# A nanobody against a Blautia DUF4367 domain-containing protein

The target is a DUF4367 domain-containing protein from Blautia: MSFDYQKNGDVVSFEQQKFNSKLIPSGDIIATVNGTNLYYVHYINKVVSDDYELTEQDKKDQASGKLVFSYDDSASQIDVSQVQSVNWNKDDIQYDLLQIDGKLSAGELADMAKEVINNRR

The starting nanobody, numbered sequentially along the chain: QVQLVESGGGLVRPGGSLRLSCAASGSTFSKLVFGWYRQAPGKQRELVARITTKGNTYYADSVKGRFTISRDNAKNAVYLQMNSLKPEDTAVYYCNAYPENRPGWEYWGQGTQVTVSS

Modelled complex:
């Protein structure tokens, strides 16, 4: 299930999925809300064609978690975006609050996650 | 449901070789990016090697030329061939994976011990 929040012209996407597997949020714990840790990640996403060859810098950045690739055979040029998300697990549900090329800080995203946790049924 | 299970660790003399295996059960294996990490006693866990869904590889400088990561999509397995082993390679080795389309989430195995000692 997914839907978007709006804030001052920024779009923040909210996603949730029920998983049977033990996916663990990666990234830094930036807050704890009612015993639930909030994890923050910030990376660059490059949309590339299937025949794109990674540069040496690409390989280093991917290895450190700063860079992720999405593959699109119709891509005629490299599309680059910044992704920030706050992620958490609760009750076998995985949650993401995600912003692409947005201006909200990590703390502002965490505050939105806190509101989601405190107001959800 | 994805589970990562490492095997192939053990005791080996300096200059020897080991091949680690990571089996991914119940998975969408072809959509996962895999890595091998290691952690020596009292040290931070460090990335050793990574292999993408397209087969691109990365190696830490300390293992480059000696270790080879590979994947076999038919067997749902990832391997780390470790040659010319040194005492400095002694560590617990962990298989790691993350879905290509869900950065910020990852799976970990429980680890396998590698000991290089004369």

Every structure and binding outcome here is predicted, and none is measured.

## CDR3 and CDR2

Round 1 makes W105F in the binder's CDR3. The tryptophan lies against target L23, I24, P25, N87, W88, N89 and Q94, and hydrogen-bonds to target D96. Predicted affinity decreases sharply, and the variant cannot be placed reliably. Phenylalanine is smaller and lacks the indole NH, so it probably loses both surface coverage and the hydrogen bond. The starting sequence remains the working design.

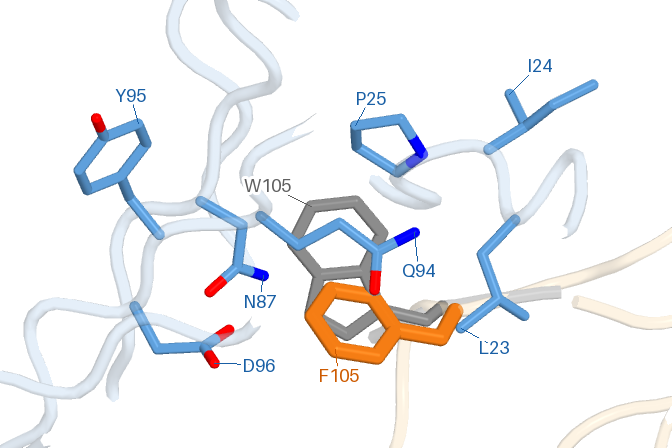
W105F laid onto the earlier pose, with the old side chain gray, the new one orange and target residues, including L23, P25 and D96, blue. Here and below, any dashes link polar atoms that lie close in one sampled model; the description keeps to bonds found in a majority of the models.

Round 2 tries R50F in CDR2, where the arginine hydrogen-bonds to the backbone of target Q62 and A63. The substitution is computed to be favorable and enters the working design. F50 rests against target K59, Q62 and A63, while binder T57 and Y98 gain hydrogen bonds to K59 and Q62, respectively. A nonpolar ring may suit this lysine-bearing helix better than another positive charge.

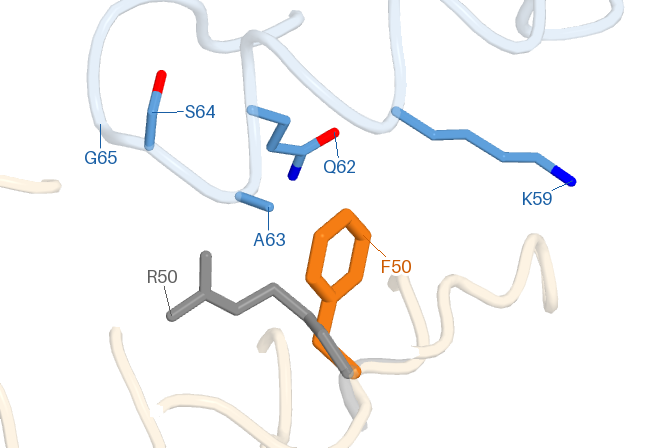
R50F beside target K59, Q62 and A63.

Round 3 combines F50Y, K54R and Y107D. Binder F50 sits on that helix, K54 forms a salt bridge with target D50 and touches Y71, and Y107 lies against target K22 and L23. Predicted affinity is far lower, with no dependable pose, so the set is dropped. This round alone cannot apportion the blame.

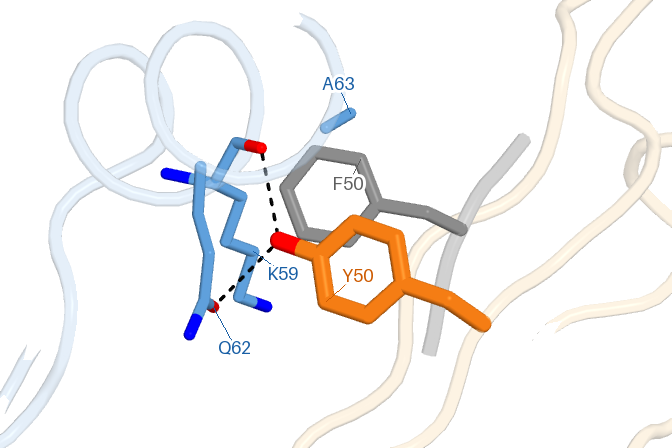
F50Y with target K59, Q62 and A63.

Round 4 makes T53Y at a CDR2 position that only grazes target Y71. Predicted affinity decreases, and threonine stays. The tyrosine finds no persistent partner, and binder Y98 and Y107 lose their contacts with target Q62 and K22. The larger ring may disturb the fit without offering anything in return.

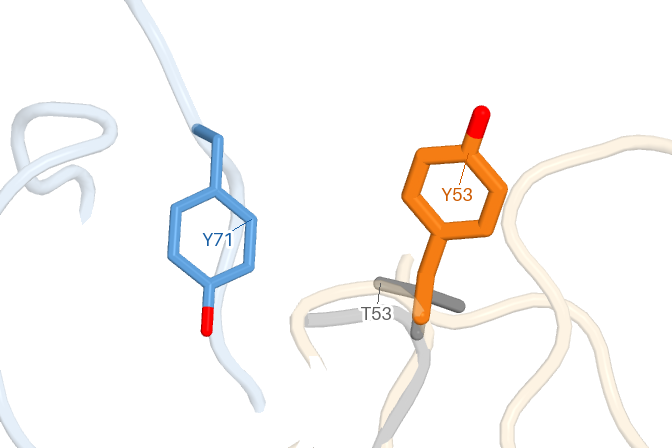
T53Y near target Y71.

In round 5, P103I, G104D and Y107R change CDR3 together. Binder P103 touches target Y43 and V68, the backbones of P103 and G104 hydrogen-bond to target S26, and Y107 meets target K22 and L23. The combination is computed to be strongly unfavorable, yields no credible complex and is discarded. Aspartate near target E15 and D96, or arginine near K22, could bring like charges together, but neither is tested alone.

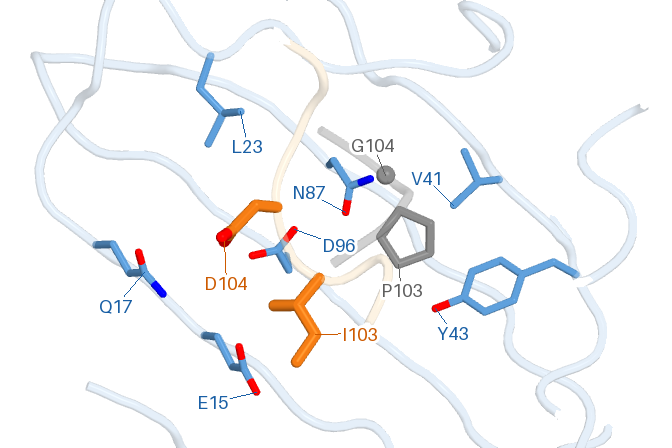
P103I and G104D laid onto the earlier pose, among target E15, V41, Y43 and D96.

Round 6 makes G104A alone, at the glycine whose backbone bonds to target S26. Predicted affinity is essentially unchanged, and the working design keeps glycine. Alanine brushes target I24, P25, S26, V41, N87 and Q94. Binder W105 trades target L23 and I24 for Q17, and P103 loses its bond to S26, while V2 and N56 gain hydrogen bonds to target N20 and L54. Gains and losses seem to cancel.

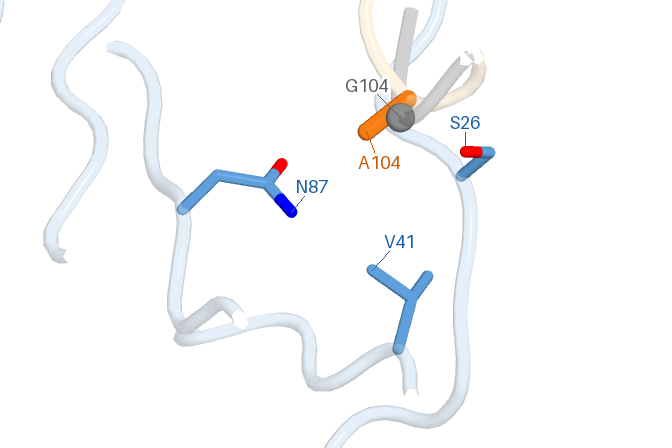
G104A beside target S26, V41 and N87.

Round 7 alters CDR2 with F50L, N56L and Y58V. Binder F50 and Y58 together cover target K59, K60, Q62 and A63, and N56 touches target L54. Predicted affinity falls steeply, the docking becomes uncertain, and none of these is kept. Replacing both rings with smaller aliphatic groups plausibly strips the helix of cover, though N56L could also contribute.

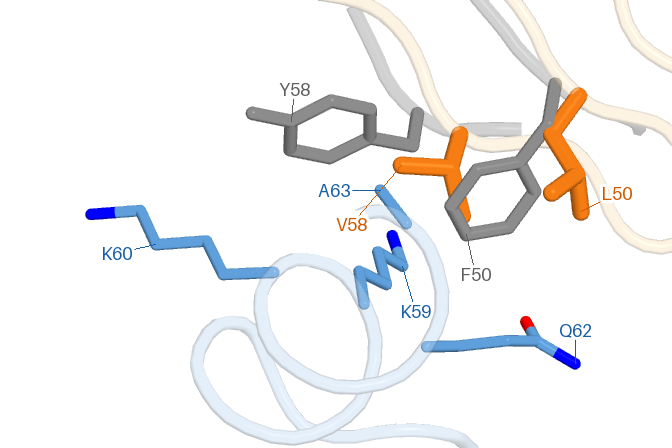
Y58V and F50L with target K59, K60, Q62 and A63.

## CDR3 along the target's strands

Round 8 tries P103H, replacing the proline that touches target Y43 and V68 and bonds through its backbone to S26. Predicted affinity is higher, and H103 joins the working design. Histidine keeps the Y43 and V68 contacts, reaches target G65 and makes a backbone hydrogen bond to Y43. Binder E100 now pairs backbone to backbone with target F69, and N101 meets target S70, although the Y98 and Y107 contacts with target Q62 and K22 lapse. Removing proline's constraint may let the loop settle along this strand.

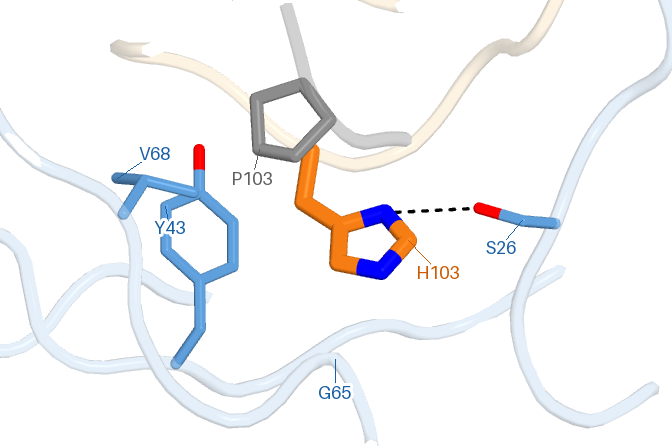
P103H among target S26, Y43, G65 and V68.

Round 9 introduces G104R, again at the glycine bonded to target S26. This is computed to be strongly unfavorable, so glycine stays. Locally the arginine looks comfortable: it keeps the S26 bonds, forms salt bridges with target E15 and D96, hydrogen-bonds to Y43 and touches V41 and S85. But binder R102 loses its own salt bridge to D96, and E100 and N101 let go of target F69 and S70. Those losses may outweigh the new contacts.

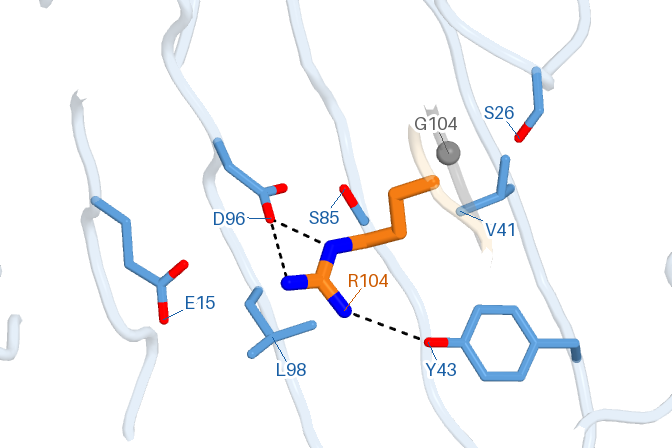
G104R with target E15, S26, V41, Y43, S85 and D96.

Round 10 makes E106Q, at a residue that pairs with the backbone of target I24 and leans on S26. Predicted affinity is much lower, and the substitution is set aside. Glutamine keeps the I24 pairing but leaves S26, and binder E100 and N101 come away from target F69, S70 and Y71. The cost seems to lie in how the loop sits, though the contacts do not show why it shifts.

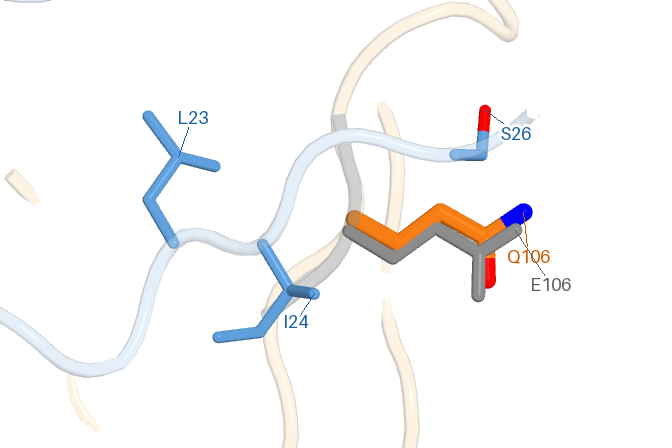
E106Q beside target L23, I24 and S26.

## The target's helix and the neighboring sheet

Round 11 tests T52R in CDR2, where threonine lightly touches target L54 and Q62. Predicted affinity decreases greatly and no trustworthy pose emerges, so threonine remains. A long cationic side chain may be hard to accommodate so near target K59.

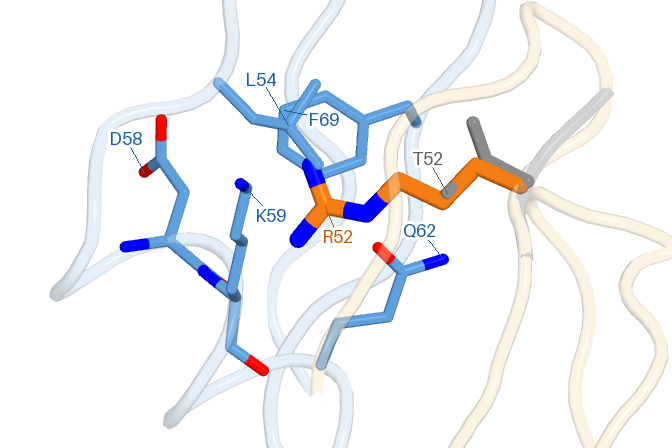
T52R laid onto the earlier pose, near target L54, K59 and Q62.

Round 12 combines T52N, G104R and E106Q. Binder T52 skims target L54 and Q62, G104 bonds to target S26, and E106 contacts target I24 and S26. The set is computed to be favorable, and all three enter the working design.

N52 hydrogen-bonds to target Q62, as does binder E100. R104 bridges target E15 and D96 and bonds to S26, Y43 and N87, while Q106 holds both I24 and S26. CDR2 adjusts, with F50 and T57 leaving target K59, N56 moving onto it, and K54 bonding to the backbone of target D50. Notably, the contacts with target F69 and S70 survive, whereas G104R and E106Q each broke them alone. The substitutions appear to depend on one another, and since T52N is never tested singly, none can take the credit.

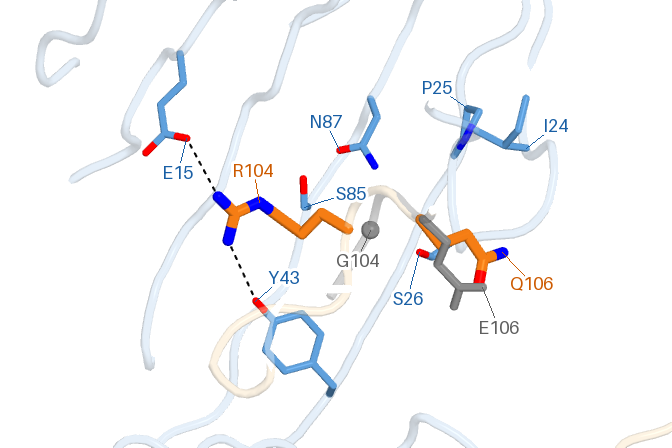
G104R and E106Q with target E15, I24, S26, Y43 and N87.

Round 13 makes F50Y by itself, at the ring now resting on target Q62 and A63. Predicted affinity is far lower, the complex is no longer well defined, and phenylalanine is retained. The only addition is a hydroxyl, which may crowd the helix or be buried without a partner. It could also account for round 3.

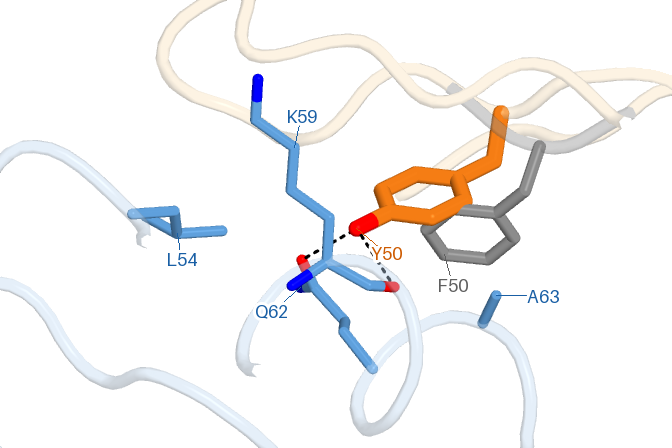
F50Y near target L54, K59, Q62 and A63.

Round 14 brings together F50W, N101D and R104N. Binder F50 touches target Q62 and A63, N101 touches target S70, and R104 bridges target E15 and D96. Predicted affinity decreases, and the working design stands. W50 keeps the helix contacts, but D101 only skims target V68, F69 and S70. N104 hydrogen-bonds to target S26, N87 and D96 yet forms no salt bridge, although binder R102 picks up E15. Losing arginine's reach and charge is a plausible cause, but the other substitutions may share it.

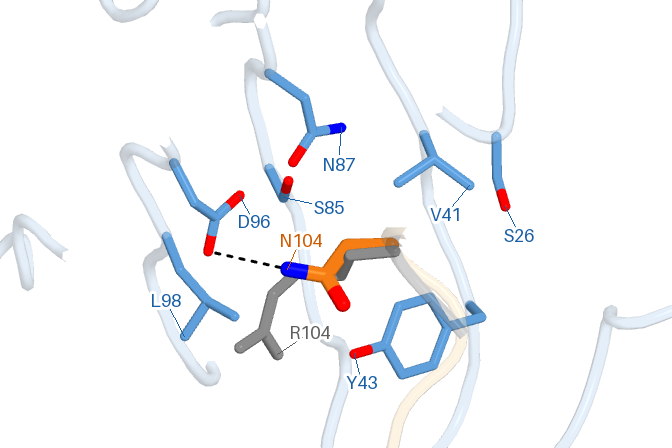
R104N among target S26, Y43, N87 and D96.

Round 15 tries Q106F, where glutamine pairs with the backbone of target I24 and touches S26. It is computed to be unfavorable and is not kept. Phenylalanine preserves both contacts, but binder H103 loses a hydrogen bond and its packing with target S26, along with a bond to the G65 backbone. The bulkier ring may displace the histidine.

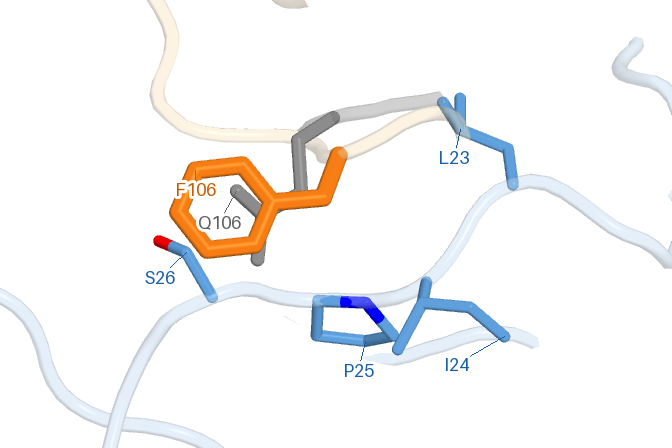
Q106F beside target L23, I24, P25 and S26.

Round 16 makes Y58Q in CDR2, removing the ring that lies on target K60 and A63. Predicted affinity drops sharply, with no convincing placement, so tyrosine stays. A flexible amide probably cannot replace a broad, flat surface against the helix, which also fits the Y58V combination in round 7.

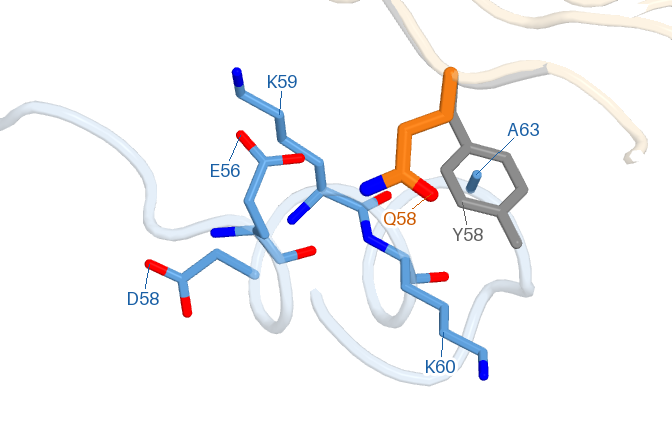
Y58Q laid onto the earlier pose, near target K59, K60 and A63.

Round 17 tests R102P in CDR3, where the arginine by now makes only glancing contact with target Y43 and V68. Predicted affinity is much lower, and arginine is kept. Proline just brushes Y43, and despite small gains elsewhere, binder E100 and N101 lose their contacts with target F69 and S70, and K54 its bond to the D50 backbone. Proline's restricted backbone probably reshapes the loop.

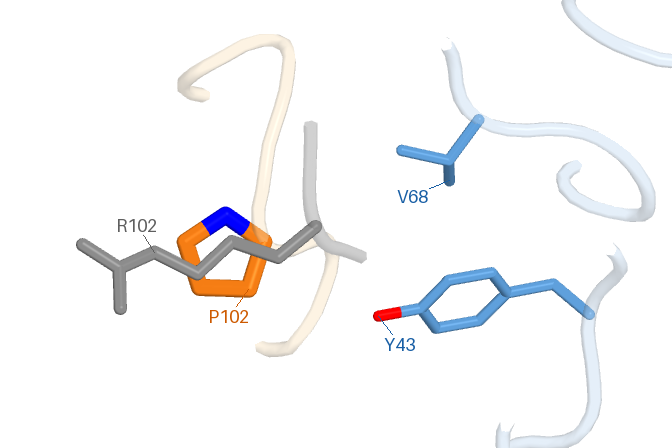
R102P near target Y43 and V68.

## What this target wants

The best design is the one from round 12, carrying R50F, T52N, P103H, G104R and E106Q. Its modelled interface is confident, and its predicted affinity is far higher than that of the start.

Its sequence: QVQLVESGGGLVRPGGSLRLSCAASGSTFSKLVFGWYRQAPGKQRELVAFINTKGNTYYADSVKGRFTISRDNAKNAVYLQMNSLKPEDTAVYYCNAYPENRHRWQYWGQGTQVTVSS

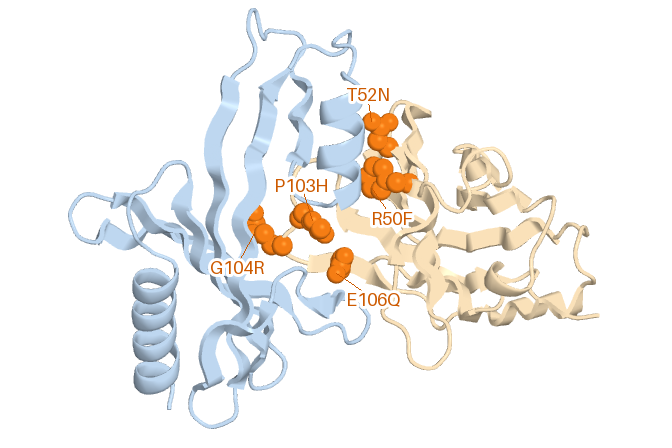
The final complex, with the target pale blue, the binder pale orange and side chains that differ from the start as orange spheres.

On the target's sheet, the predictions favor tryptophan at binder position 105, covering target L23 to P25 and bonding to D96, and histidine at 103, between target S26, Y43 and G65. They favor R104, reaching target E15 and D96, and Q106 only as a set with N52, a small amide that bonds to target Q62. They also favor a CDR3 shape that keeps binder E100 and N101 against target F69 and S70. On the helix, they favor aromatic cover from binder F50 and Y58.

The predictions argue against shrinking W105 or Y58, adding a hydroxyl at 50, placing arginine at 52, tyrosine at 53 or phenylalanine at 106, and stiffening 102 with proline. A new salt bridge is not enough if the neighboring loop loses its hold.